# Nanobody recognition of a chagasin domain protein

The target is a proteinase inhibitor I42 chagasin domain-containing protein from Peteryoungia ipomoeae.

Target sequence: MPLEPEGNFLKTVLVTDADDETLITADLGDVLLVELEENPTTGYRWELTEKGDLPLVTSGFTPPADTAPGAGGLRRFSFDADTAVEHRLIFRLQRAWERPDQFIKSFKVIVRVRDN

Starting nanobody: QVQLVETGGGLVQAGGSLRLSCAASGRTFSTLNIAWFRQAPGTEREFVALILPGGSTTYADSVKGRFVISRDNDKNMAYLQMNSLKSEDTAIYYCGAADSNRRIIIGDSDGYDYWGQGTQVTVSS

Computed backbone of the complex, before any changes:
């Protein structure tokens, strides 16, 4: 039973490690799913340091499908694109017991939310 | 279907300032992502600055704090104010634009669909 959308198709916009330093366009009402590779056995964890006005809905960690020693998994962050403006998302890979300026990696993306 | 024309290039002494303009025609300017790139002889085209329709900006590290990108959507114009110019800023400066429907790598010229002819900026010591 297909229904034709009225010119907009609400969707999940997947954002991954490959999107570092990119501009991504989403539509109002979309869900943004950010998935970043992480190996929590090292103590390093992706932390959200800037999100603009995007509401963070959920976050969590998904272990690797296999159980190989040293295998990493995915840290996931879900946002609702509920404001038709431009947002900057910044994440840092850091250890909770170290100073925030001792992060070893950053991930940055600009999300433009359109009101179609 | 977008035409871009850069103006404002020229010869300027080191430490000086110059303002580049990018005039757009053919489509509604207010929906375009507008960027400046530059190319010196013997180099690849290098990202300088990006401005989004809502006014958010991003700069290359090499120009941050010295260059200011801006736009005037009513006039279909974008500008690059270049201050504290250095000899390494000598290049042809290009205005580029991307339709907002694409996922683009900000610093990669392949992410931009429309380009102007370029304007030469020469910084003399």
């Amino acid at each position: 039973m297909p229904l034709e959308p009225e010119g907009n198709f609400l969707k999940t916009v997947l954002v991954t490690d490959a999107d570092d330093e990119t501009l991504i366009t989403a539509d109002l009402g979309d869900v943004l799913l950010v998935e970043l590779e992480e190996n929590p056995t090292t103590g390093y964890r992706w932390e959200l340091t800037e999100k603009g006005d995007l509401p963070l809905v959920t976050s969590g960690f998904t272990p690797p499908a296999d159980t190989a020693p040293g295998a990493g998994g995915l840290r996931r962050f879900s946002f609702d694109a509920d404001t038709a403006v431009e947002h900057r998302l910044i994440f840092r890979l850091q250890r909770a017991w170290e100073r925030p300026d001792q992060f070893i990696k950053s991930f940055k993306v600009i999300v433009r939310v359109r009101d179609n | 279907q977008v035409q871009l024309v850069e103006t404002g290039g020229g010869l300027v002494q080191a430490g000086g300032s110059l303002r580049l303009s990018c005039a757009a025609s053919g489509r509604t300017f207010s929906t375009l992502n507008i960027a400046w790139f530059r190319q010196a002889p013997g180099t690849e085209r290098e990202f300088v600055a990006l401005i989004l329709p809502g006014g958010s900006t991003t700069y290359a590290d090499s120009v941050k704090g010295r260059f200011v990108i801006s736009r005037d959507n009513d006039k279909n114009m974008a500008y690059l104010q270049m201050n504290s110019l250095k000899s390494e800023d000598t290049a042809i400066y290009y205005c580029g634009a991307a339709d907002s429907n694409r996922r683009i790598i900000i610093g990669d010229s392949d992410g931009y669909d429309y380009w102007g002819q370029g304007t030469q900026v020469t910084v003399s010591s």

The site is mostly β-strand, edged by an acidic loop at target Asp19, Asp20 and Glu21. The binder's CDR3 runs along target residues 21 to 25, CDR2 meets target Glu86 and Arg88, and CDR1 reaches target Arg112. Residues are numbered sequentially along each chain, not by an antibody scheme.

Every structure and binding outcome here is computed, with nothing measured. Each trial alters the binder and is compared with the current lead, initially the starting nanobody.

## 1. Positions 56 and 100

Changing Ser56 to Asn and Ser100 to Gln ranks far lower. In the lead, Ser56 hydrogen-bonds to target Glu86, and the Ser100 backbone to target Thr25. The variant has no reliable placement. Larger side chains may disturb these bonds, but neither substitution can be singled out.

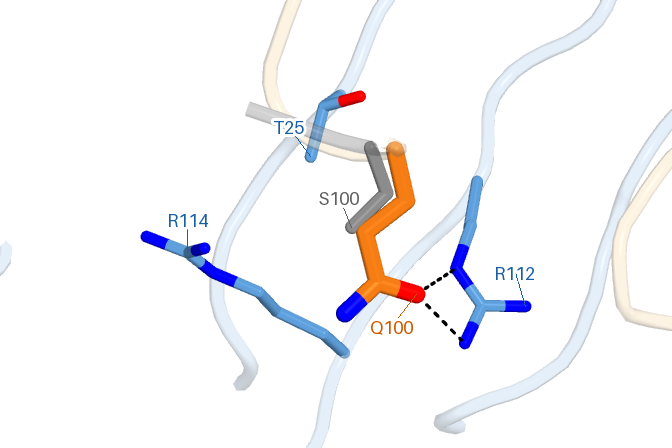
Ser100 to Gln near target Thr25, Arg112 and Arg114, with the old side chain gray, the new one orange and target residues blue. Dashes in these pictures mark polar contacts in a single prediction; a bond that most other predictions lack is treated as absent in the text.

## 2. Position 101

Asn101 to Asp is predicted to weaken binding. The amide hydrogen-bonds to target Arg114, so a carboxylate might seem a natural partner. Yet the variant's placement is uncertain, leaving no contacts to explain the loss.

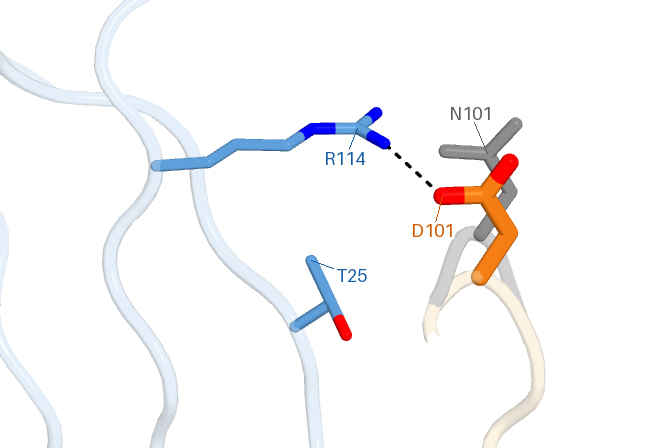
Asn101 to Asp beside target Thr25 and Arg114.

## 3. Position 52

With Leu52 changed to Ile, the design ranks much lower. Leucine rests against target Leu23 and Glu86, while the variant finds no dependable fit. Isoleucine is equally hydrophobic but branches nearer the backbone, suggesting that shape matters here.

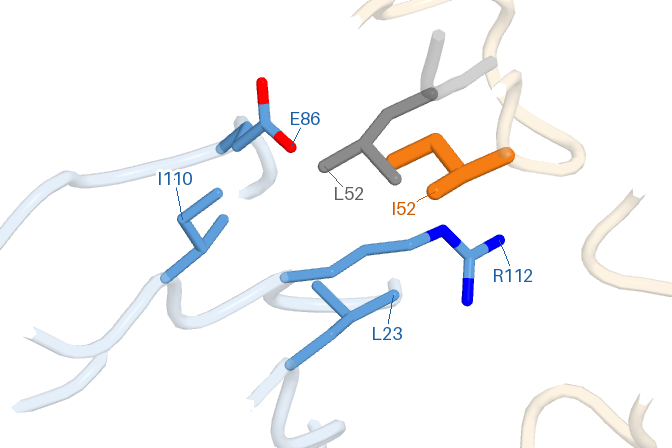
Leu52 to Ile among target Leu23, Glu86, Ile110 and Arg112.

## 4. Positions 32 and 58

Leu32 to Tyr with Thr58 to Leu is predicted to weaken binding greatly. Leu32 has no lasting target contact, whereas Thr58 hydrogen-bonds to target Arg88, which a leucine side chain cannot do. The resulting complex is too uncertain to tell whether this or the bulkier tyrosine is responsible.

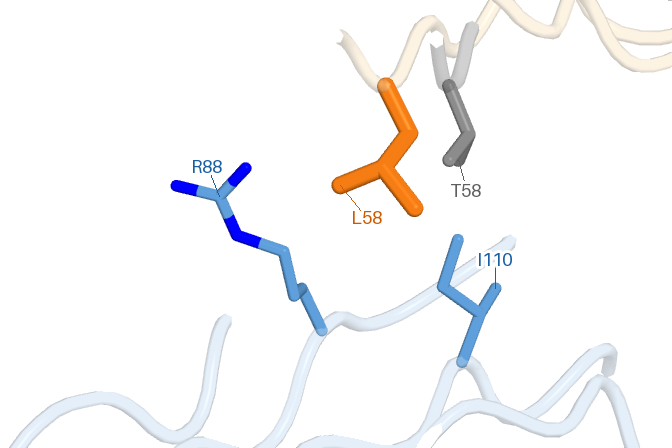
Thr58 to Leu near target Arg88 and Ile110.

## 5. Positions 33 and 54

The pair Asn33 to Ser and Gly54 to His ranks far lower. Asn33 touches target Leu23 and hydrogen-bonds to target Arg112, and the Gly54 backbone bonds to target Glu86. No convincing arrangement emerges for the variant. Serine may fall short, or histidine may strain a turn suited to glycine.

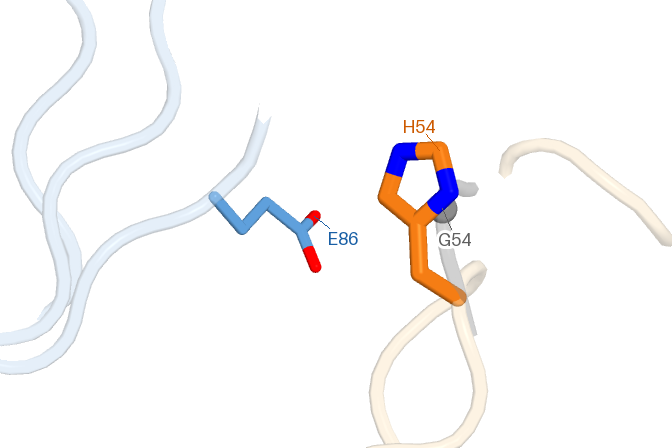
Gly54 to His beside target Glu86.

## 6. Position 105

Ile105 to Lys is predicted to strengthen binding greatly, and this variant becomes the current lead. Isoleucine lies against target Thr22, whereas lysine hydrogen-bonds to the backbone of target Ala18 and Asp20. A flexible chain ending in a positive donor appears well suited to this acidic loop. The gain comes despite the loss of the bond between binder Thr58 and target Arg88.

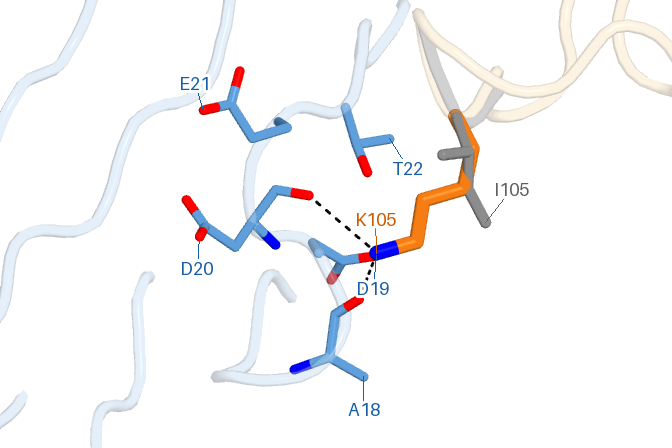
Ile105 to Lys at target residues Ala18 through Thr22.

## 7. Positions 105 and 106

Combining Lys105 to Arg with Ile106 to His ranks much lower. In the lead, Lys105 grips the acidic loop, while Ile106 pairs its backbone with target Glu21 and nestles against target Glu21, Thr22, Leu23 and Ile110. The variant cannot be placed with confidence. Both new side chains are broader, and either could fit poorly.

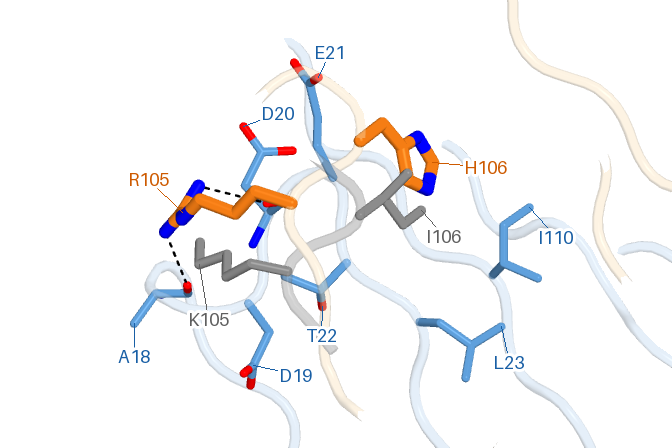
Lys105 to Arg and Ile106 to His near target Ala18 through Leu23 and Ile110.

## 8. Positions 33 and 103

A design with Asn33 to Trp and Arg103 to Met is predicted to bind far more weakly. Asn33 touches target Leu23, while Arg103 forms a salt bridge with target Asp19 and bonds to the target Leu14 backbone. Methionine cannot replace those polar links, and tryptophan may crowd the surface, but the docking is too doubtful to confirm either idea.

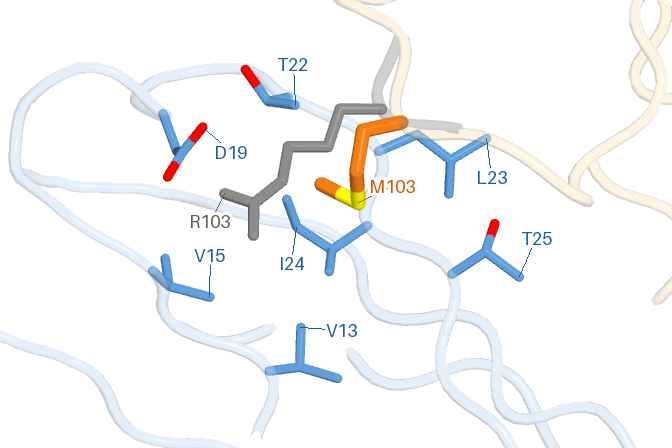
Arg103 to Met near target Val13, Val15, Asp19 and Ile24, with the variant overlaid on the earlier design's pose.

## 9. Positions 33 and 101

Asn33 to Pro together with Asn101 to Gln ranks higher, and both are carried forward. Proline keeps the contact with target Leu23, a reasonable partner for its nonpolar ring. Position 101 trades a marginal contact with target Arg114 for one with target Thr25.

The larger change is at binder Arg102, which now lies against target Thr25, pairs backbones with it and forms a salt bridge with target Asp27. Binder Arg103 lets go of target Ile24. This resettling of CDR3 may explain the gain, though neither substitution is tested alone.

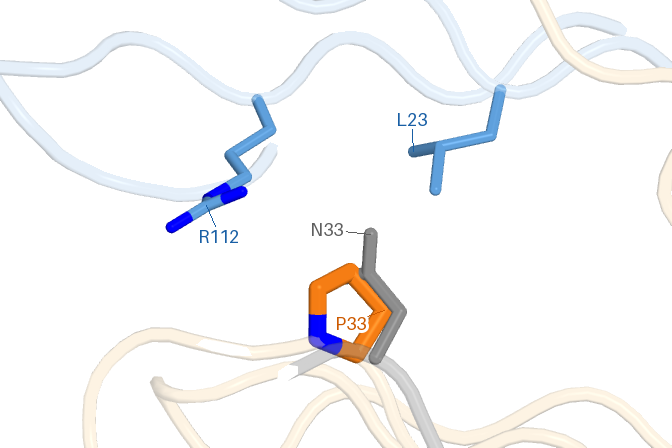
Asn33 to Pro beside target Leu23 and Arg112.

## 10. Position 105

Lys105 to Met is predicted to weaken binding sharply. Methionine leans on target Glu21 and Thr22 but forfeits the bonds to the target Ala18 and Asp20 backbone, and binder Arg102 loses its packing against target Thr25. Since methionine has similar reach, lysine's charged tip is probably what counts.

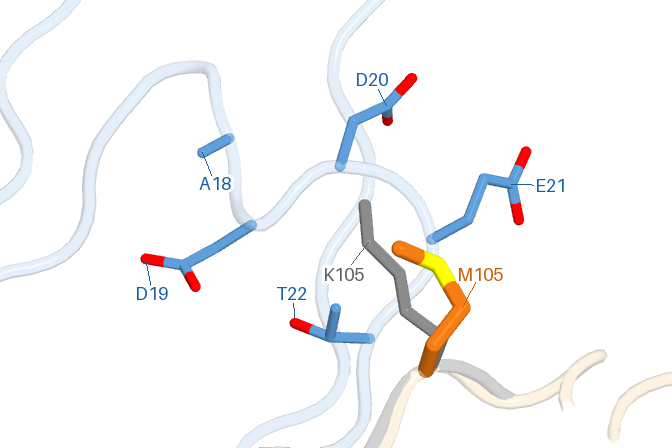
Lys105 to Met at target residues Ala18 through Thr22.

## 11. Positions 56 and 107

With Ser56 to Leu and Gly107 to Lys, the design is predicted to bind more tightly and becomes the current lead. Leucine gives up serine's side-chain bond to target Glu86 but keeps the backbone bond, and its contacts spread to target His87, Arg88 and Ile110. Lys107 forms a salt bridge with target Glu21, where glycine had no stable contact.

In addition, the binder Gly55 backbone bonds to target Glu86, and binder Thr58 meets target Ile110. Wider packing and charge pairing may both contribute.

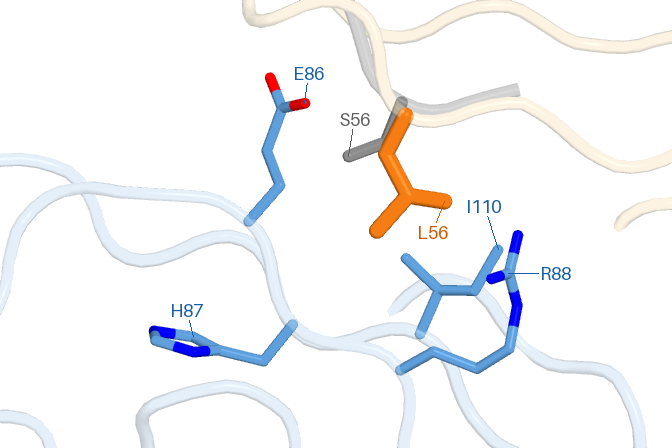
Ser56 to Leu among target Glu86, His87, Arg88 and Ile110.

## 12. Position 103

Replacing Arg103 with Val ranks lower. Valine touches target Thr22 and Ile24, but the salt bridge to target Asp19 and the bond to the target Leu14 backbone disappear. Local packing apparently does not repay those polar links.

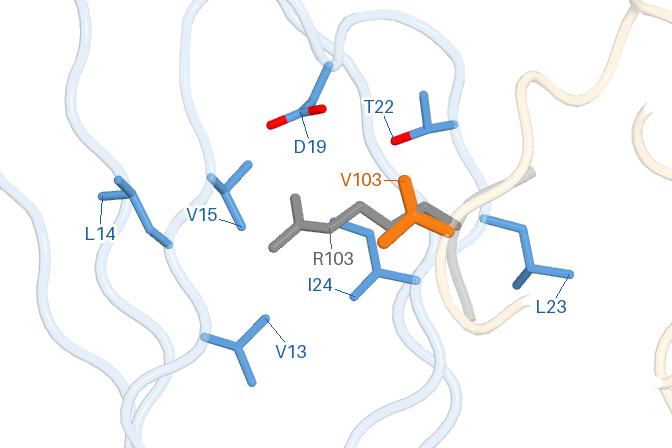
Arg103 to Val near target Leu14, Asp19, Thr22 and Ile24.

## 13. Position 57

Thr57 to Ser leaves the ranking essentially unchanged, and the lead keeps threonine. Both residues bond to target Arg88 through the backbone, so the methyl group seems dispensable. Farther off, binder Gln101 takes over from binder Arg102 in bonding to target Thr25. Arg102 loses its salt bridge with target Asp27 but also escapes the like charge of target Arg114.

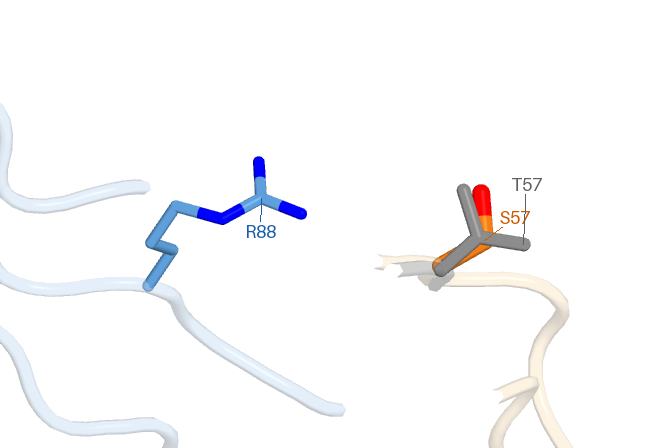
Thr57 to Ser beside target Arg88.

## 14. Positions 52 and 57

Leu52 to Glu with Thr57 to Ser is predicted to weaken binding. Ser57 keeps its backbone bond and is neutral alone, which points to the glutamate. It still touches target Leu23 and Glu86, but sets one negative charge beside another. Binder Gly55 and Leu56 lose their backbone bonds to Glu86, consistent with repulsion, and binder Thr58 shifts from target Ile110 to target Arg88.

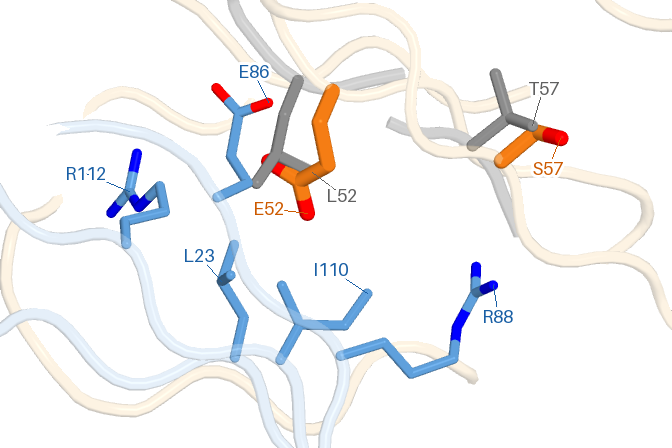
Leu52 to Glu and Thr57 to Ser near target Leu23, Glu86 and Arg88.

## 15. Positions 57 and 106

When Thr57 to Ser accompanies Ile106 to Arg, the design ranks far lower. Its position on the target is unresolved, but serine's neutrality alone implicates the arginine. A long, charged side chain probably suits the patch at target Leu23 and Ile110 poorly compared with isoleucine.

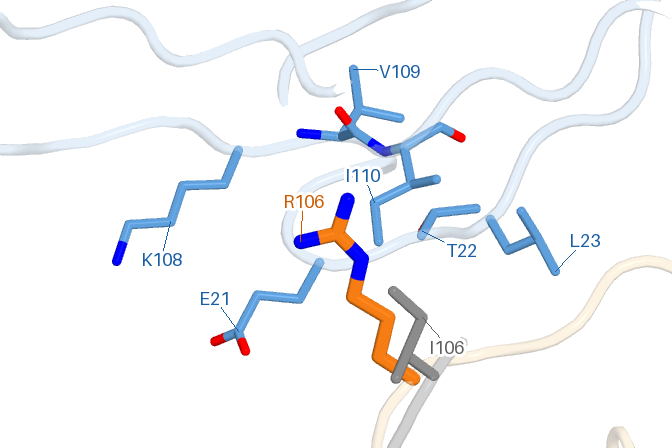
Ile106 to Arg near target Glu21, Leu23 and Ile110, with the variant overlaid on the earlier design's pose.

## 16. Position 52

Leu52 to Arg is predicted to weaken binding greatly. Instead of pairing with target Glu86, the arginine appears in a different binding mode, bonding to the target Gly29 backbone and touching target Val31 and Asp80. With isoleucine and glutamate also ranking lower, the original space seems to favor leucine's particular nonpolar shape.

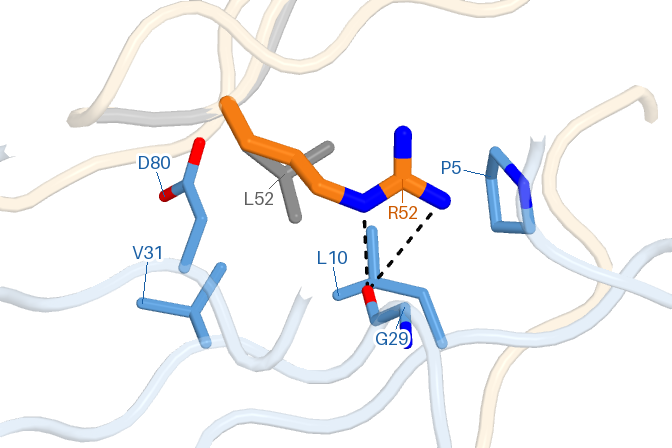
Leu52 to Arg near target Gly29, Val31 and Asp80, with the old binder overlaid on the new pose.

## 17. Positions 56 and 107

Changing Leu56 to Lys and Lys107 to Asn ranks much lower. Lys56 keeps the backbone bond to target Glu86 and still touches target His87, but no longer meets target Arg88 or Ile110. Asn107 merely grazes target Glu21, with no salt bridge. Binder Arg103 gains some contact with target Asp19, yet both gains at the substituted positions in trial 11 are largely undone, and their shares remain unknown.

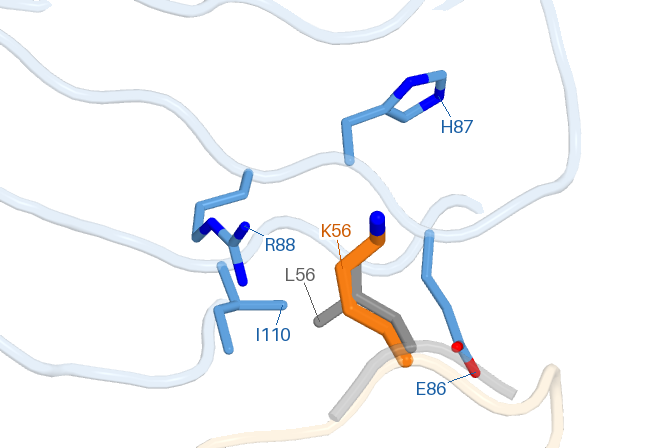
Leu56 to Lys among target Glu86, His87, Arg88 and Ile110.

## 18. Positions 104 and 106

The variant with Ile104 to Phe and Ile106 to Gln is predicted to bind more weakly. Both positions keep their backbone pairing and neighbors, Phe104 at target Leu23 and Gln106 along target Glu21 to Leu23 and Ile110. Glutamine even adds a bond to the target Thr22 backbone, and binder Leu52 and Arg103 gain packing.

However, binder Gly55 and Leu56 lose their bonds to target Glu86, and binder Thr58 leaves target Ile110. Loosening of CDR2, or a polar amide on a nonpolar patch, could account for the decline.

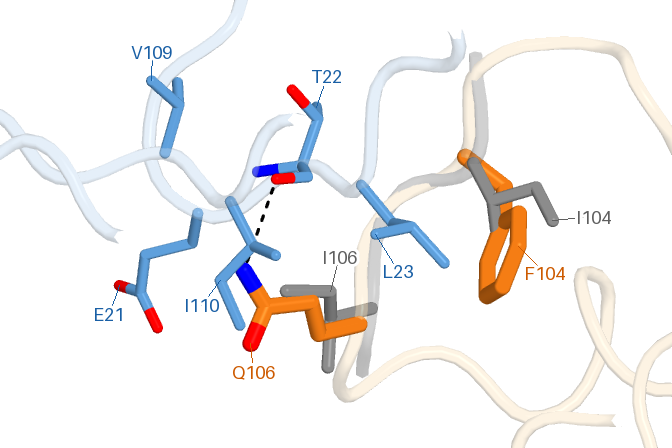
Ile104 to Phe and Ile106 to Gln near target Glu21, Thr22, Leu23 and Ile110.

## The final design

The best design is the lead from trial 11, carrying Asn33 to Pro, Ser56 to Leu, Asn101 to Gln, Ile105 to Lys and Gly107 to Lys. It ranks far higher than the start, with a confidently predicted interface.

Final sequence: QVQLVETGGGLVQAGGSLRLSCAASGRTFSTLPIAWFRQAPGTEREFVALILPGGLTTYADSVKGRFVISRDNDKNMAYLQMNSLKSEDTAIYYCGAADSQRRIKIKDSDGYDYWGQGTQVTVSS

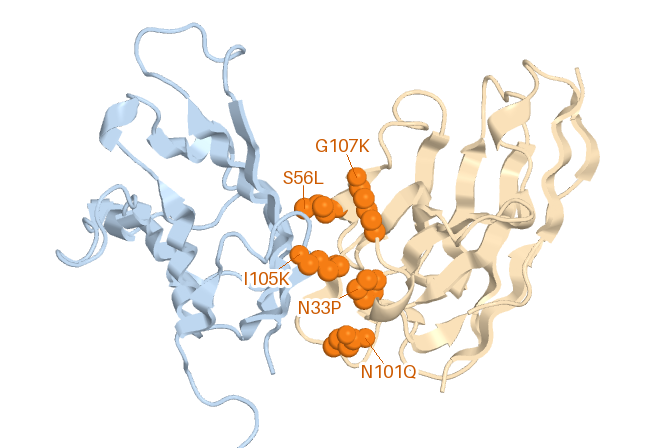
The final complex, with the target pale blue, the binder pale orange and side chains that differ from the start as orange spheres.

## What this target wants

The predictions favor a CDR3 that pairs its backbone with target Glu21, Leu23 and Thr25 and offers positive side chains to the acidic loop. Binder Lys105, bonding to the loop's backbone, has the clearest support, followed by Arg103 at target Asp19. Lys107 complements target Glu21, though it is never tested alone.

Around target Leu23 and Ile110, the predictions favor aliphatic side chains: binder Pro33, Leu52, Leu56, Ile104 and Ile106. Of these, Leu52 and Ile106 have the most direct support. Binder residues 54 to 57 hold target Glu86 and Arg88 through the backbone, and position 57 accepts threonine or serine.

The predictions disfavor nonpolar replacements at binder positions 103 and 105, charge or β-branching at 52, aspartate at 101 and probably arginine at 106. An opposite charge nearby is not enough to justify a charged residue, which also needs room and a suitable reach.